Side-chain swaps in a nanobody against MSS4

The starting design was a 118-residue nanobody modelled against the guanine nucleotide exchange factor MSS4. All structures and binding effects described here were computed, and only experiments could confirm them.

Target sequence: MEQDLVSADGKNSRAVLCQRCGCRVLSVGVATLAKRELLLPSMRKKSSLSESSSPDCELLAEHWLVHDMFTFENVGFTKDVGSIKYLVCADCEVGPIGWHSLEEKSNFYVALERVRHE

Starting nanobody: EVQLVESGGGLVQPGGSLTLSCAASGSLASLGIVAWYRQAPGKKRELVAGIFDPRDPNYMDSVKGRFTISRDNAKNSVYLQMNSLRAEDTAVYYCAAARPGRIGADYWGQGTLVTVSS

Residues are numbered sequentially along each chain, without an antibody numbering scheme. The nanobody sat on target strands and loops, using all three of its binding loops (CDRs). Its I33, A35, Y37, A96 and A105 gathered around target F70, while its F52 and I103 lay against target M69, F77 and F108. Backbone hydrogen bonds joined binder G101 to target F77 and binder I103 to target V75. Each mutant was built on the running best, initially this design, and compared with it.

1. N58G, in CDR2, was expected to hurt binding. The asparagine had only grazed target K105 and S106, yet the mutant could not be placed reliably on MSS4. Such light contacts explain little, though glycine may have loosened the loop.

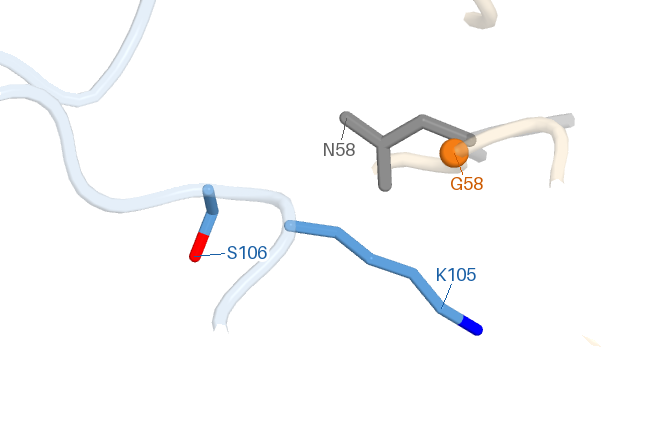
N58G beside target K105 and S106, with the old side chain in gray, the new residue in orange and target residues in blue. In every panel, a dashed line is a polar contact in that particular model; the text follows the consensus of the predictions, so the two can differ.

2. Together, P57I and I103L were expected to help greatly, and this mutant became the running best. In CDR3, leucine kept the backbone bond to target V75 and most hydrophobic contacts, trading target F108 for L87. In CDR2, position 57 lost its backbone bond to target K105. Binder D56 moved its salt bridge from target K105 to K85 and gained a hydrogen bond to target H100, while binder D53 also paired with K85. Either region could account for the gain.

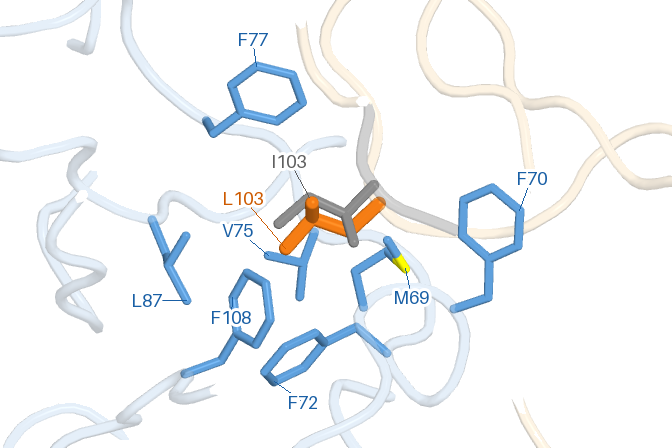
I103L among target M69, F72, V75, F77, L87 and F108.

3. A96W with L103D was expected to hurt badly. Binder A96 had rested on target F70, and L103 among target M69, F72, V75, F77 and L87. No dependable binding arrangement emerged. Burying a charge among oily side chains is costly, and tryptophan may also have been too large.

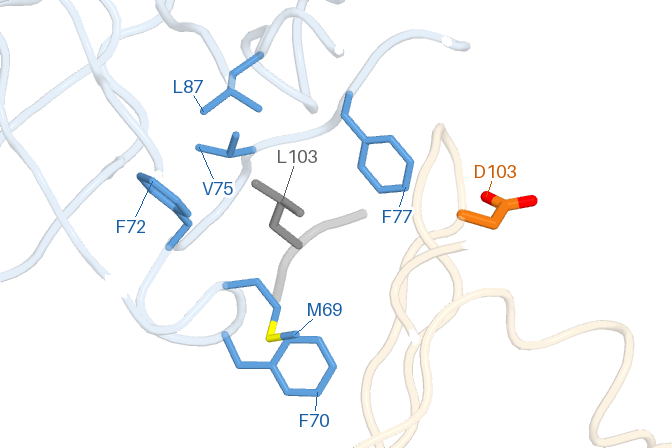
L103D laid onto the earlier design's pose, near target M69, F72, V75, F77 and L87.

4. The pair D53E and G101P was expected to hurt severely. Binder D53 had formed a salt bridge with target K85, and G101 a backbone bond with target F77, but the mutant's placement was uncertain. Proline lacks an amide hydrogen and restricts the backbone, making it a plausible cause, although the longer glutamate could have contributed.

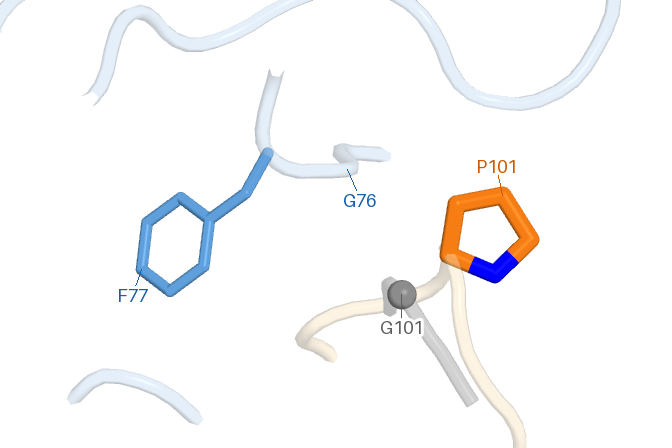
G101P beside target G76 and F77.

5. Combining A98V with L103M was expected to hurt a great deal. Valine still touched target F70, methionine kept the backbone bond to target V75 while shifting its packing from V75 to F108, and binder R102 gained contact with target A90. These modest changes did not explain so large a loss.

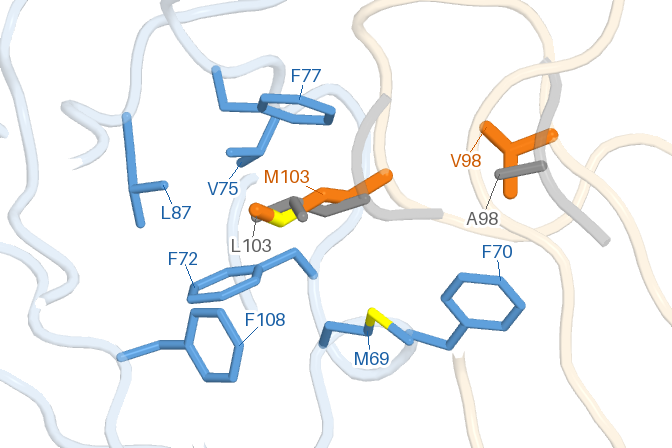
L103M and A98V with target M69, F70, F72, V75, F77, L87 and F108.

6. On its own, F52Y was expected to hurt sharply. This CDR2 ring kept target M69 and F108 but lost F77 and K85, and binder D56 lost its links to target K85 and H100. The added hydroxyl probably fitted poorly here and disturbed the neighbouring polar contacts.

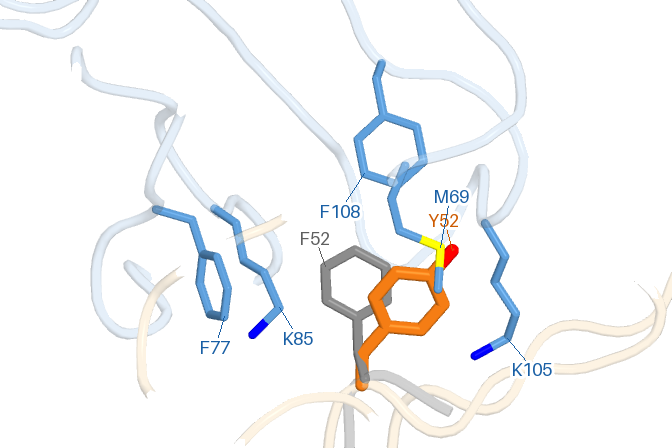
F52Y among target M69, F77, K85, K105 and F108.

7. G32D plus G101R was expected to hurt. In CDR1, aspartate reached target F77, where glycine had made no steady contact. Arginine, however, lost the backbone bond from position 101 to that residue and brought positive charge near target K46. Binder D56 also lost its salt bridge, and these costs probably outweighed the new packing.

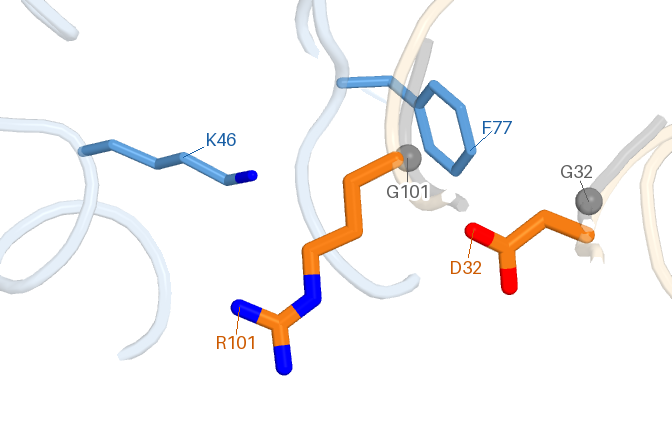
G101R and G32D near target K46 and F77.

8. Swapping in D56V and I57Y was expected to hurt considerably. Valine leaned on target K105 and could replace neither the aspartate's salt bridge to target K85 nor its hydrogen bond to target H100. Tyrosine, like isoleucine, only brushed K105, so the lost polar contacts seemed the likelier cause.

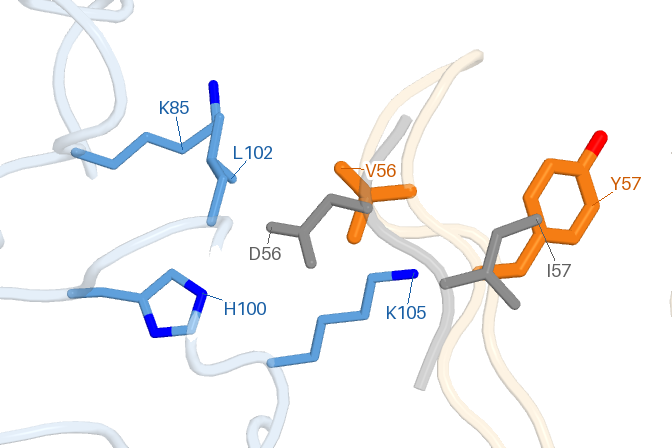
D56V and I57Y with target K85, H100, L102 and K105.

9. The mutant carrying I33M and L103H was expected to hurt binding heavily. Both original residues had pressed against target M69 and F77, and no trustworthy complex was obtained without them. Histidine's polar ring may have suited this oily patch poorly, though its effect could not be separated from methionine's.

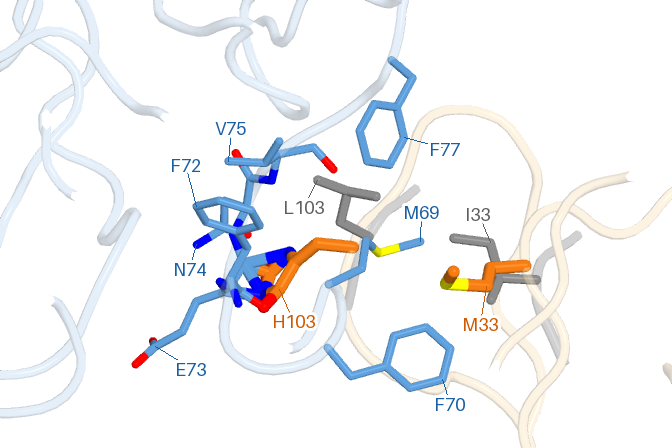
L103H and I33M near target M69, F70, F72, V75 and F77.

10. A96D and A105T were jointly expected to hurt. Both positions still touched target F70, but binder L47 and L103 lost target M69. Larger, more polar groups beside the phenyl ring may have nudged the interface out of place.

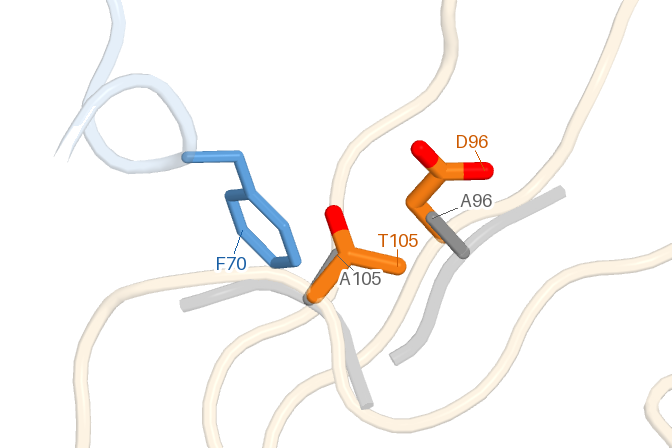
A96D and A105T around target F70.

11. Pairing I57Y with A96W was expected to hurt greatly. Binder I57 had skimmed target K105 and A96 had lain against target F70, but the mutant found no convincing position. Both mutants containing W96 behaved this way, suggesting crowding, although each carried another swap.

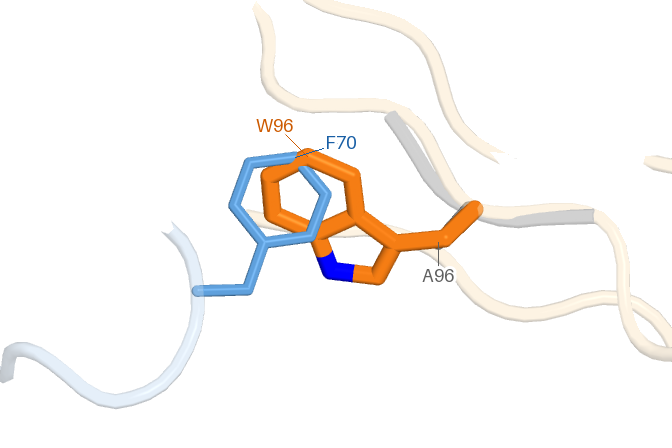
A96W laid onto the earlier design's pose, beside target F70.

12. The single swap F52I was expected to help substantially and was carried into the running best. Isoleucine retained target F77, K85 and F108, dropping M69 in this model. The contacts alone did not explain the gain, but the contrast with tyrosine suggested that a compact, branched hydrophobic side chain fitted better than a ring.

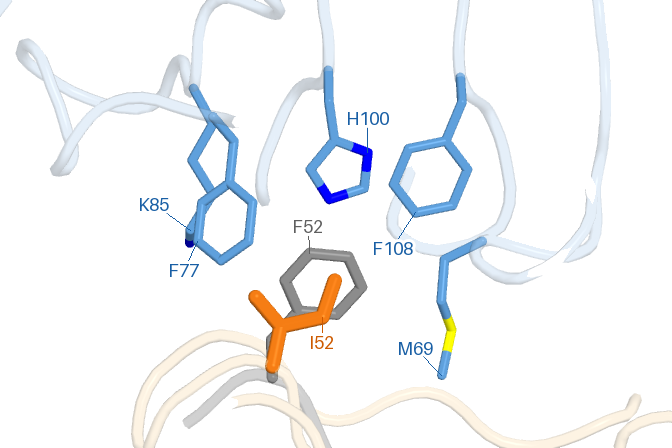
F52I among target M69, F77, K85, H100 and F108.

13. R55Y alongside A97K was expected to hurt badly. Binder R55 had made a salt bridge to target D80 and a backbone hydrogen bond to target K105, whereas A97 had scarcely reached target F70. The mutant had no reliable bound position, perhaps because the charge pair was gone or because lysine lacked room.

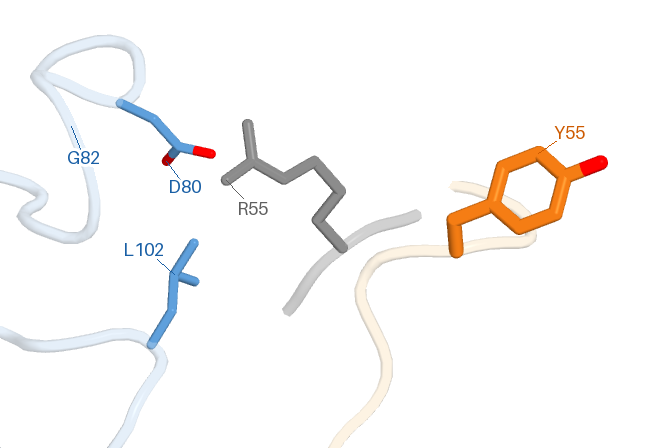
R55Y laid onto the earlier design's pose, near target D80, G82 and L102.

14. I33P with G104S was expected to help, and both joined the running best. Proline kept target F70 and F77 but released M69. Serine settled against target E73, where glycine had only grazed F70 and F72. Binder L103 lost some packing, so the benefit may have come from the serine contact or from stiffer loops.

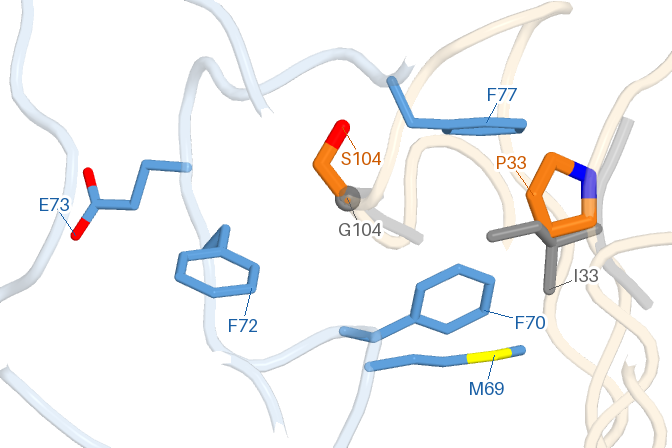
I33P and G104S with target M69, F70, F72, E73 and F77.

15. Introducing R55N and A98M was expected to hurt severely. Asparagine preserved the backbone bond to target K105 but lost the salt bridge to target D80 and the packing on L102. Methionine added target M69 to its contact with F70, while binder P33 lost F70. The missing charge, crowding around the ring, or both could have been responsible.

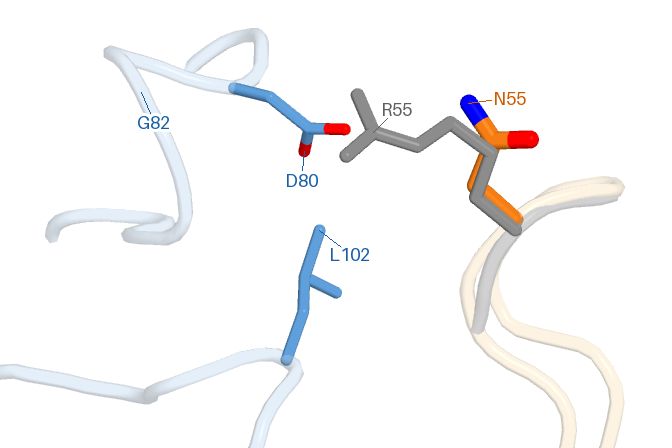
R55N near target D80, G82 and L102.

16. A35K combined with R102M was expected to hurt. Lysine kept target F70, reached M69 and formed a salt bridge with target D68. Methionine stayed on target A90 but lacked arginine's hydrogen bond to the target E73 backbone. The new charge pair may not have repaid the cost of placing lysine among hydrophobic groups.

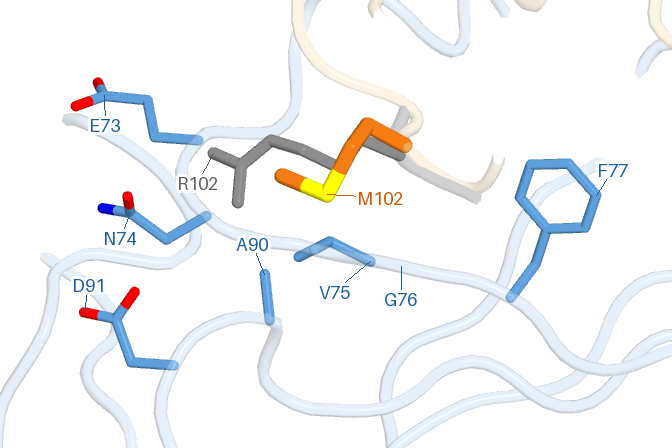
R102M near target E73, V75, F77 and A90.

17. R102Y was expected to make little difference, and the running best stayed as it was. Tyrosine kept target A90 and gave up the bond to target E73. That bond therefore looked dispensable, which pointed tentatively to A35K as the previous mutant's problem.

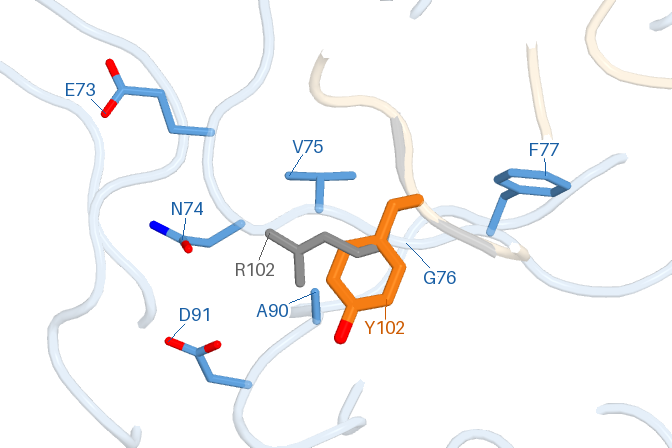
R102Y near target E73, V75, F77 and A90.

18. I51M and R102T were expected neither to help nor to hurt appreciably, and were not kept. Position 51 remained at the fringe of target M69. Threonine lost the bond to target E73 and only brushed target V75, G76, F77 and A90, again suggesting a tolerant position.

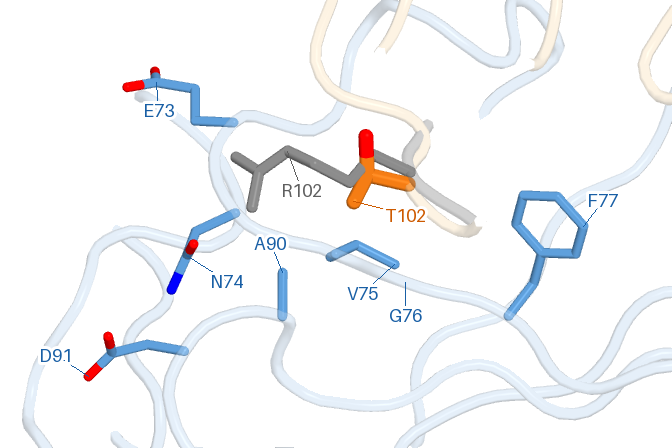
R102T near target E73, V75, G76, F77 and A90.

The best design overall was mutant 14, which carried I33P, F52I, P57I, I103L and G104S. It was predicted to bind far better than the start, and its interface was modelled with confidence.

Final nanobody: EVQLVESGGGLVQPGGSLTLSCAASGSLASLGPVAWYRQAPGKKRELVAGIIDPRDINYMDSVKGRFTISRDNAKNSVYLQMNSLRAEDTAVYYCAAARPGRLSADYWGQGTLVTVSS

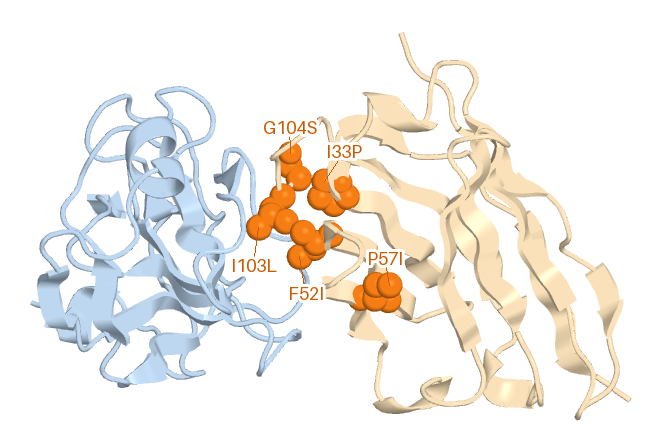
The final complex, with MSS4 in pale blue, the nanobody in pale orange and side chains that differ from the start as orange spheres.

The predictions favored a binder that covered target M69, F72, F77 and F108 with branched hydrophobic side chains. The clearest case was isoleucine at binder position 52, while leucine at 103 arrived with another swap. Around target F70, they favored alanines at binder 35, 96, 98 and 105, alongside P33 and Y37. The backbone bonds from binder G101 and L103 held CDR3 against a target strand. In CDR2, the preferred charges were complementary: binder R55 against target D80, and binder D53 and D56 against target K85. Binder N58 was better retained, whereas position 102 tolerated variety.

The changes to avoid, mostly inferred from paired swaps, were tyrosine at binder 52, polar or charged groups at 103, proline or arginine at 101, added bulk or charge around target F70, and removal of the CDR2 salt bridges.